Researcher: The target is a helix-turn-helix transcriptional regulator from Streptomyces: MSDLEGWITSEEACARLGIAWRTLYNHHRNTPDFPQPRKIGRTLLWPTAELAAWRIKHPARERKGDE

The starting antibody Fv, numbered sequentially along each chain, is: VH: QVQLVQSGAEVKKPGSSVKVSCKASGGNSVIFAHHWVRQAPGQGLEWIGRIIAFWDTINYNQKFKGRATITADKSTSTAYMELSSLRSEDTAVYYCARYQNWAGKVDIYWGQGTLVTVSS VL: QIQLTQSPSSLSASVGDRVTITCSASSSVSYIYWYQQKPGKAPKAWIYYTSNLQSGVPSRFSGSGSGTDYTLTISSLQPEDFATYYCQQSSSTPSTFGGGTKVEIK

The two are predicted to dock like this:
Amino acid sequence: MSDLEGWITSEEACARLGIAWRTLYNHHRNTPDFPQPRKIGRTLLWPTAELAAWRIKHPARERKGDE
Amino acid sequence: QVQLVQSGAEVKKPGSSVKVSCKASGGNSVIFAHHWVRQAPGQGLEWIGRIIAFWDTINYNQKFKGRATITADKSTSTAYMELSSLRSEDTAVYYCARYQNWAGKVDIYWGQGTLVTVSS
Amino acid sequence: QIQLTQSPSSLSASVGDRVTITCSASSSVSYIYWYQQKPGKAPKAWIYYTSNLQSGVPSRFSGSGSGTDYTLTISSLQPEDFATYYCQQSSSTPSTFGGGTKVEIK
């Protein structure tokens, strides 16, 4: 279950960022300032505010068809 | 320092609506959750809903479904909660609260509260 | 919906007493927030993620628990600790609060 105050699933993170699961995983491994997920219980969760801050700093490309 | 300043007290008639504002000063309000919570006289805290403006994500307590509307104006760092079809049992202090989940710490800031009185 | 039951609903205690407040959830939650509220004032954040004290909260306060059973403990009650304490869960929608525990001077 997603936490209302700032933790979301990988599926929700992909949806909000407009990216595929593989791209999220690639950022996790290879993008130095990408927010770090946490395992809470059995679920890997992502911090919503830090994802927002990261997206503000790294906007999506404006072209159609970008992730 | 983050401050949340709410609109002033209101007296309303049954059947009308009220819109309470919550202006944040300091910090980046668009990325953090803003919650609405009310407290009837002499009673506990009741969660109404929350918004994260950057993500346009809104969750409501189903108890208020159809009556509560939560919005935000990103340009003024202001969140709003509107409650329609007011009844006497809606008399309460309405609070906004900002939950700052960052780097493993949660800082929670509360507005001063807005008394809404519903009386015939 | 996850119901939070706080116990006791009120208590009278003397300065220096050890106070324990419980918060029981109707189903498992990941963590609990605690708030202190004094009459006429907004709640203040007190403990986040079950056991972490907010900045400025005295070390006589502690929180613990997991699953459905959580506690707030004051090791040696001080005059400024007389207030109402609320627990909150946000693991599932809707977020819910306990009914509160009023700590009064004996």
């Amino acid at each position: 279950m997603s936490d209302l105050e700032g933790w979301i699933t990988s599926e929700e993170a992909c949806a909000r960022l407009g990216i595929a699961w593989r791209t999220l995983y690639n950022h996790h491994r290879n993008t130095p300032d990408f927010p770090q997920p946490r395992k809470i219980g059995r679920t890997l969760l992502w911090p919503t505010a830090e994802l927002a801050a990261w997206r503000i700093k790294h906007p999506a490309r404006e072209r159609k068809g970008d992730e | 320092q983050v401050q949340l300043v709410q609109s002033g007290a209101e007296v309303k008639k049954p059947g009308s609506s009220v819109k309470v504002s919550c202006k944040a000063s300091g910090g980046n309000s668009v990325i953090f959750a803003h919650h609405w919570v009310r407290q009837a006289p002499g009673q506990g805290l009741e969660w109404i809903g929350r918004i994260i403006a950057f993500w346009d994500t809104i969750n409501y307590n189903q108890k208020f479904k159809g009556r509560a509307t939560i919005t935000a104006d990103k340009s003024t760092s202001t969140a709003y909660m509107e409650l329609s079809s007011l009844r006497s049992e809606d008399t309460a202090v309405y609070y906004c609260a900002r939950y700052q989940n960052w780097a493993g710490k949660v800082d929670i800031y509360w507005g001063q509260g807005t008394l809404v009185t519903v009386s015939s | 919906q996850i119901q939070l039951t706080q116990s006791p609903s009120s208590l009278s205690a003397s300065v220096g007493d050890r106070v324990t407040i419980t918060c029981s959830a109707s189903s498992s939650v990941s963590y609990i927030y605690w708030y202190q509220q004094k009459p006429g004032k907004a709640p203040k954040a007190w403990i986040y993620y079950t056991s972490n004290l907010q900045s400025g909260v005295p070390s006589r306060f502690s929180g613990s628990g997991s699953g459905t059973d959580y506690t707030l403990t004051i090791s040696s009650l001080q005059p400024e600790d007389f207030a109402t304490y609320y627990c909150q869960q946000s693991s599932s929608t809707p977020s819910t609060f306990g009914g509160g525990t009023k700590v009064e001077i004996k």

Modeller: All structures and outcomes here are computed rather than measured, so real binding may differ.

Researcher: VH I31, in CDR-H1, rests against target A49 and A52. Does I31L compromise recognition of the target?

Modeller: No, predicted recognition is essentially unaffected. Leucine keeps both contacts and also reaches target A53, so these helical alanines seem to accept either aliphatic shape. The starting design remains the current lead.

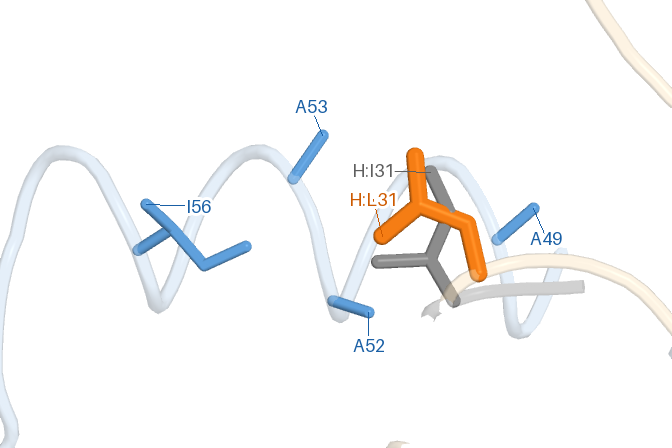
VH I31L beside target A49, A52, A53 and I56, with the old side chain gray, the new one orange and target residues blue. Each close-up shows one of several predicted models, with close polar atoms joined by dashes; the discussion ignores those that don't recur across predictions.

Researcher: VH V30 in CDR-H1 grazes target I56, and the backbone of VH A103 in CDR-H3 hydrogen-bonds to target E50. Verdict on V30F with A103R?

Modeller: Beneficial in the prediction, and this variant becomes the current lead. VH F30 has no steady target contact, while R103 keeps the backbone bond. A positive charge near target E50 may help, but the contacts do not explain the gain or single out either substitution.

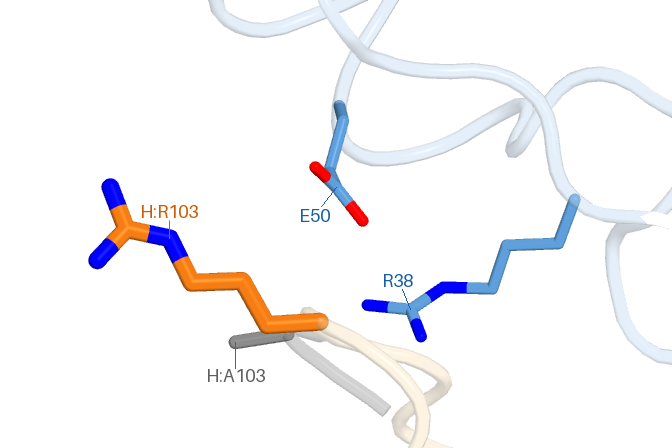
VH A103R with target R38 and E50.

Researcher: VH F32 in CDR-H1 contacts target A49, VH R50 in CDR-H2 lies against target L4 and bonds to its backbone, and VH Y99 in CDR-H3 meets target E5. Characterise the effect of F32I, R50I and Y99F on binding.

Modeller: Unfavourable: predicted binding suffers. VH I32 only brushes target A49, and VH F99 only brushes target L4. VH I50 touches target L4 and E5 without the hydrogen bond. Looser packing and lost polar groups probably share the blame.

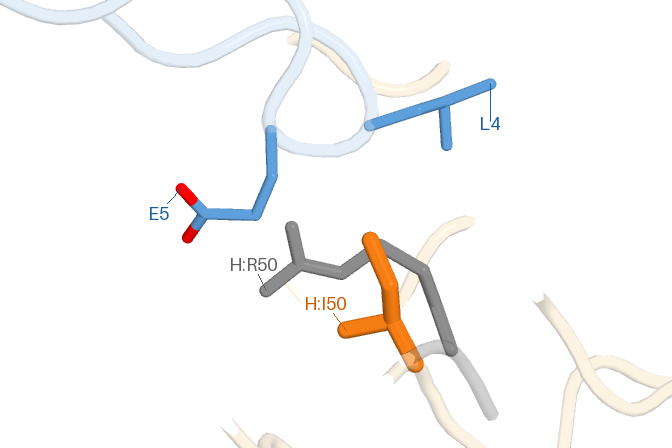
VH R50I with target L4 and E5.

Researcher: VH T57 in CDR-H2 just reaches target R16, while VH D107 in CDR-H3 has no consistent target contact. Would you expect T57S with D107R to destabilise the complex?

Modeller: No, predicted stability stays about the same, so neither is kept. VH S57 hydrogen-bonds to target D3 and R16, VL Y49 gains packing against target W7, and VH R107 remains unengaged. The new bonds may merely replace bonds to water.

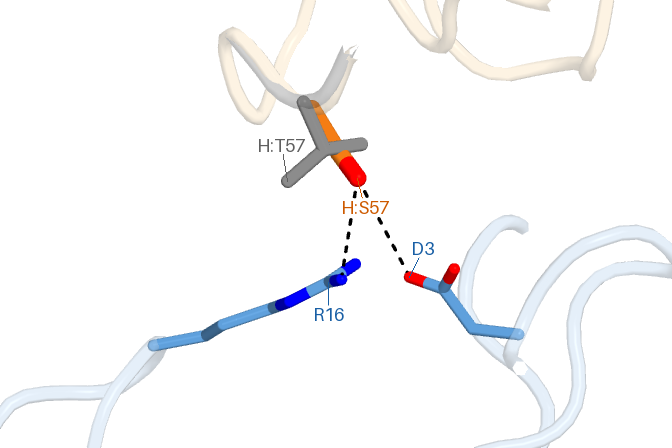
VH T57S with target D3 and R16.

Researcher: VH W55 in CDR-H2 sits against target R16, L51 and A52 and hydrogen-bonds to the backbone of target T48. What would you expect from W55F?

Modeller: Expect weaker binding, so the current lead stands. Phenylalanine touches the same residues but lacks the indole NH that donates the hydrogen bond, which may account for the loss in this background. A new contact between VL Y31 and target E5 does not appear to compensate.

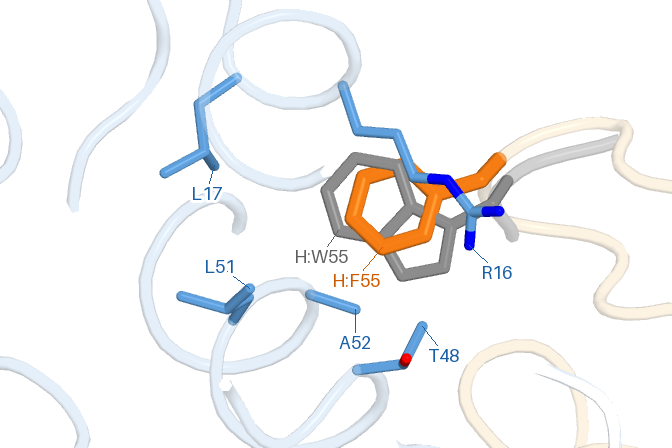
VH W55F with target R16, L17, T48, L51 and A52.

Researcher: VH Y99 leans on target E5, and VL S95 in CDR-L3 skims target L4. How does binding shift, if at all, with VH Y99E and VL S95W?

Modeller: It shifts sharply downward in the prediction. VH E99 makes only glancing contact with target L4, E5 and G6, and VH N101 loses its bond to the target G6 backbone. VL W95 still only skims target L4. An acid near target E5 and unproductive extra bulk are both plausible causes.

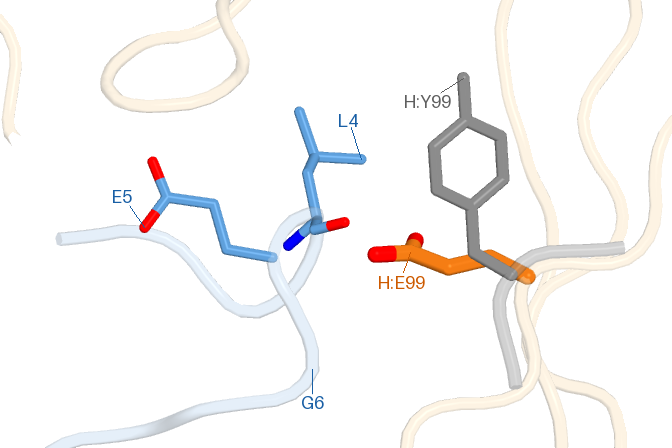
VH Y99E with target L4, E5 and G6.

Researcher: VH N59 in CDR-H2 contacts target L4, next to where VH Y99 meets target E5. Does N59D with Y99E compromise recognition?

Modeller: Yes, predicted recognition is compromised. VH D59 has no steady target contact, VH E99 puts its negative charge close to target E5, and the bond from VH N101 to target G6 disappears again. This target loop carries both D3 and E5, so it probably repels added acids.

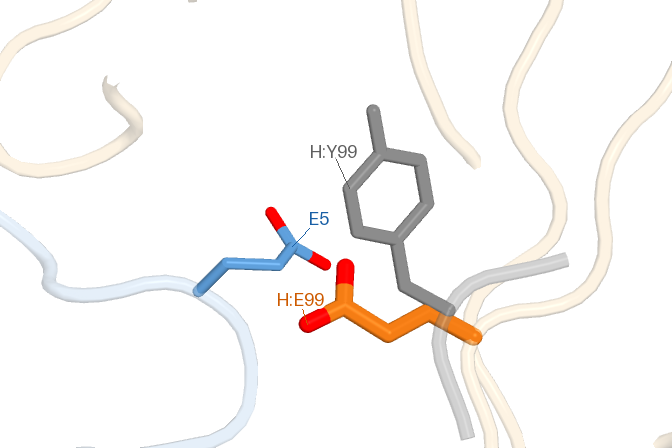
VH Y99E with target E5.

Researcher: VL T93 in CDR-L3 lightly touches target L4. Verdict on T93H?

Modeller: Predicted to be beneficial, and it joins the current lead. VL H93 packs against target D3 and forms a backbone hydrogen bond with it, while VL S30 gains contact with target L4. This substitution comes alone, so it earns the credit, probably by extending the hold on the target's N-terminal loop.

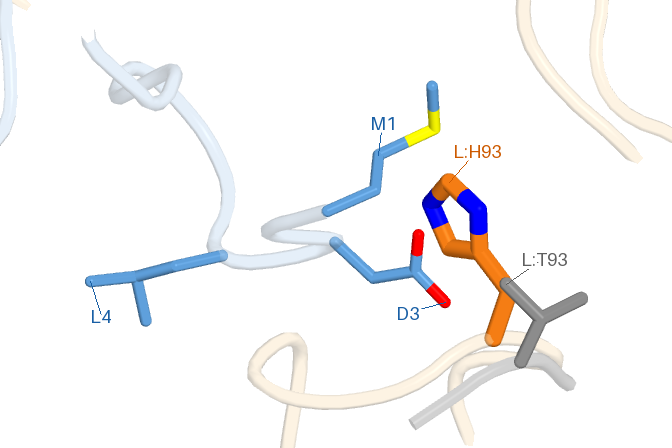
VL T93H with target M1, D3 and L4.

Researcher: VH A33 in CDR-H1 grazes target E5, and VL S30 in CDR-L1 now rests on target L4. Characterise the effect of VH A33S with VL S30G.

Modeller: Neutral: predicted binding is about the same, and neither is kept. Target E5 gains a hydrogen bond from VH S33 and a salt bridge from VH R50, and VH T57 bonds to target R16. VL G30 gives up target L4 and only brushes M1. The polar gains may be offset by lost packing.

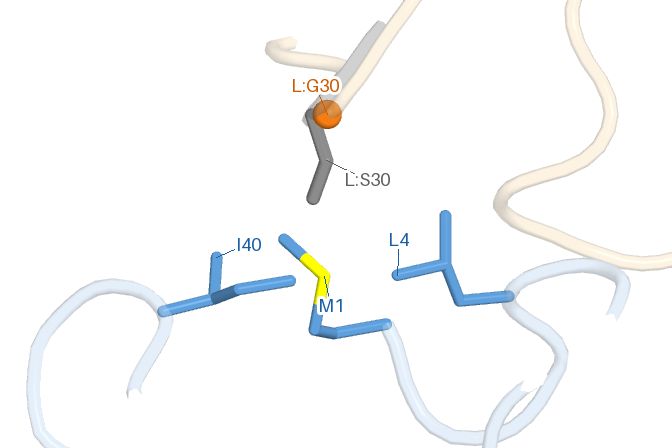
VL S30G with target M1, L4 and I40.

Researcher: In CDR-H1, VH S29 has no steady target contact, while VH F30 now lies against target I56. In CDR-H3, VH N101 touches target G6 and bonds to its backbone. Would you expect S29F, F30V and N101H to destabilise the complex?

Modeller: No, the complex is predicted to be stabilised, and this variant becomes the current lead. VH F29 stays unengaged, VH V30 grazes target I56, and VH H101 lies against target E5 and G6 without the old bond. VH I31 also reaches target A53, and VL Y31 bonds to the target E5 backbone. A better fit around the loop may contribute, though no substitution is isolated.

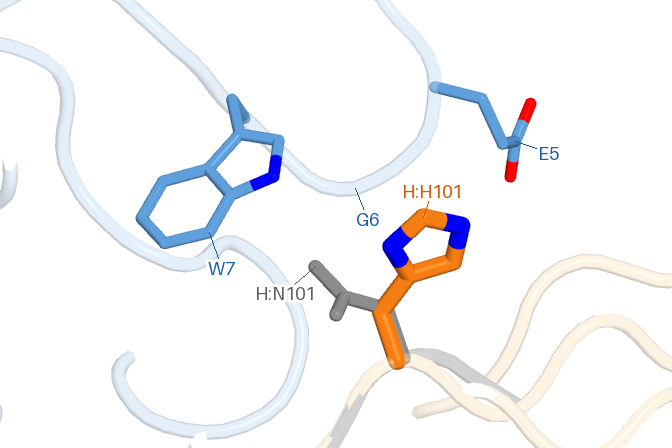
VH N101H with target E5, G6 and W7.

Researcher: VH H101 contacts target E5 and G6, its neighbour W102 covers target A49, E50 and A53, and VL H93 holds target D3. What would you expect from VH H101N and W102F with VL H93S?

Modeller: Expect much weaker binding. VH N101 meets target W7 instead, VH F102 keeps the same partners with a smaller ring, and VL S93 only brushes target S2. VH H35 loses a bond to target E5, and VL S30 and Y31 lose packing on target L4. VH W47 and R50 pick up that leucine, and VH R50 forms a salt bridge with target D3, but the rearranged grip on the loop seems poorer. The smaller ring may cost something too.

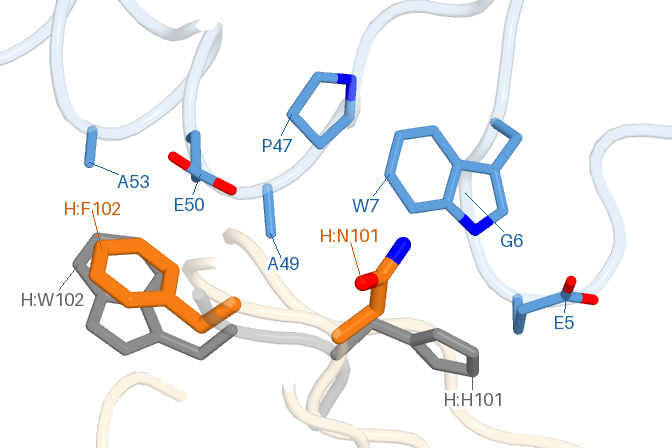
VH H101N and W102F with target E5, G6, W7, A49, E50 and A53.

Researcher: VH W55 engages target R16, T48, L51 and A52, VH Y99 meets target E5, and VH W102 covers target A49, E50 and A53. How does binding shift, if at all, with W55M, Y99K and W102H?

Modeller: Predicted binding shifts far downward. The variant cannot be placed reliably on the target, so its contacts are unknown. Replacing three large aromatics at once plausibly removes too much packing from both helix and loop.

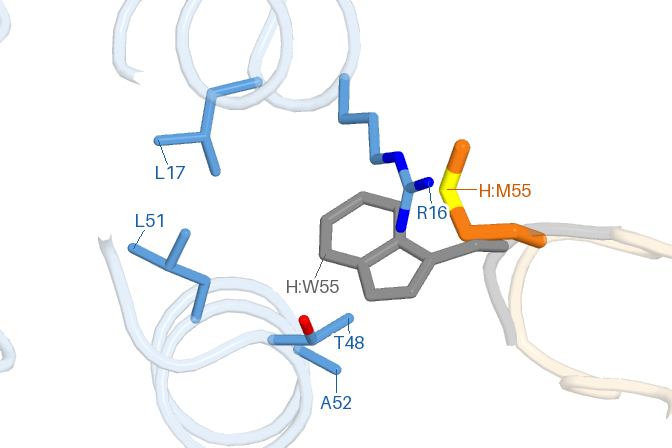
VH W55M, with the variant laid onto the current lead's pose, beside target R16, L17, T48, L51 and A52.

Researcher: VH W55 has those same contacts, and the VH R103 backbone bonds to target E50. VL Y31 in CDR-L1 touches target L4 and bonds to the E5 backbone. Do VH W55E and R103N with VL Y31W compromise recognition?

Modeller: Yes, modelled recognition is compromised. VH E55 scarcely reaches target R16, while VH N103 keeps the backbone bond. VL W31 contacts target L4, W7 and I40 but lacks tyrosine's hydrogen bond. VH H35 gains packing on target E5, and VH T57 bonds to target R16. Lost aromatic cover over the helix may outweigh these gains, although any of the substitutions could contribute.

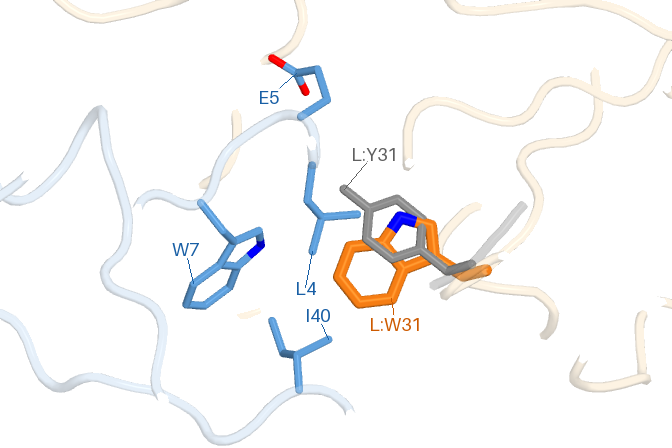
VL Y31W with target L4, E5, W7 and I40.

Researcher: VH W55 still sits against target R16, L51 and A52 and bonds to the T48 backbone. Verdict on W55F in the current lead?

Modeller: Neutral in this prediction, and tryptophan stays. Phenylalanine again touches all four residues without the hydrogen bond. Since the same substitution fares worse in the earlier background, the bond's value seems to depend on context. A better hold on the target loop may make it dispensable.

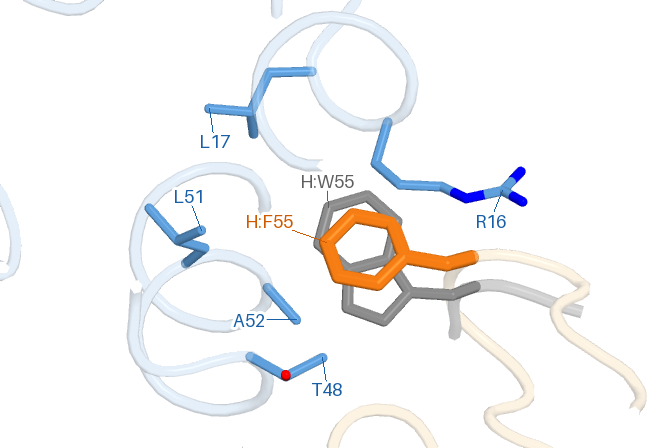
VH W55F with target R16, L17, T48, L51 and A52.

Researcher: VH F32 rests on target A49, and VH G104 in CDR-H3 grazes target R38. Characterise the effect of F32M with G104A.

Modeller: Strongly unfavourable: predicted binding suffers badly. VH M32 still meets target A49, and VH A104 packs against target R38. VH R103 gains a salt bridge with target E50 and VL S90 gains packing on target E5, but VL H93 loses its backbone bond to target D3. These contacts hardly explain so large a drop. The aromatic ring or glycine's flexibility may help shape the binder's loops.

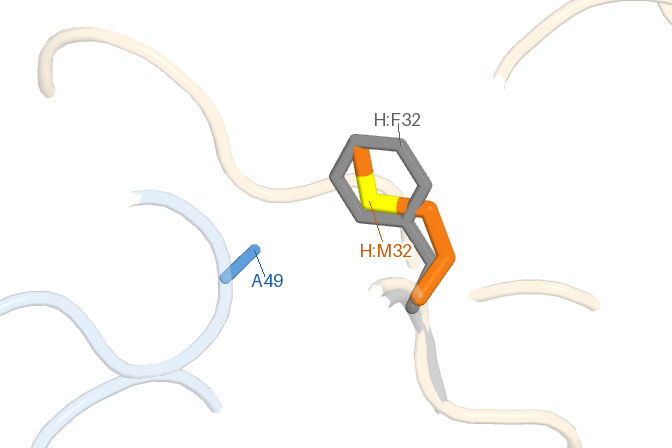
VH F32M with target A49.

Researcher: Which design comes out best overall?

Modeller: The current lead, carrying VH S29F, N101H and A103R and VL T93H, with VH V30 restored. It is predicted to be far better than the start, and its interface is modelled with confidence: VH: QVQLVQSGAEVKKPGSSVKVSCKASGGNFVIFAHHWVRQAPGQGLEWIGRIIAFWDTINYNQKFKGRATITADKSTSTAYMELSSLRSEDTAVYYCARYQHWRGKVDIYWGQGTLVTVSS VL: QIQLTQSPSSLSASVGDRVTITCSASSSVSYIYWYQQKPGKAPKAWIYYTSNLQSGVPSRFSGSGSGTDYTLTISSLQPEDFATYYCQQSSSHPSTFGGGTKVEIK

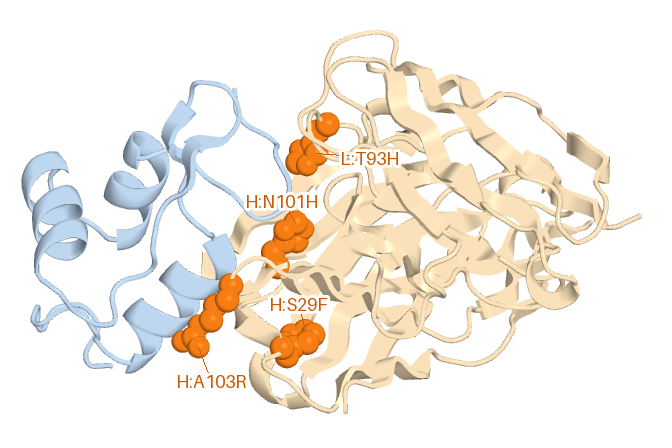
The whole final complex, with the target pale blue, the binder pale orange and side chains that differ from the start as orange spheres.

Researcher: What does this target want from a binder?

Modeller: The predictions favour hydrophobic cover over the target helix from T48 to I56, supplied by VH I31, F32, F54, W55 and W102. Leucine also serves at VH 31. At VH 55, tryptophan offers both packing and a hydrogen bond, and phenylalanine matches it in only one background. VH 103 bonds to target E50 through its backbone, so the case for arginine there is less certain.

Along the target loop from D3 to W7, they favour polar rings and hydrogen-bond donors. Histidine at VL 93, against target D3, has the clearest support. VL S30 and Y31 cover target L4, and VL Y49 bonds to target W7. Target E5 is held by packing from VH Y99 and H101, a salt bridge from VH R50, and hydrogen bonds with VH H35, VL Y31 and VL S90.

They disfavour variants that put acids at VH 55, 59 or 99, strip several interface aromatics, or replace VH F32 and G104 together, though each warning rests on combined substitutions. Extra contacts alone do not ensure better predicted binding, and the favoured designs keep hold of both helix and loop.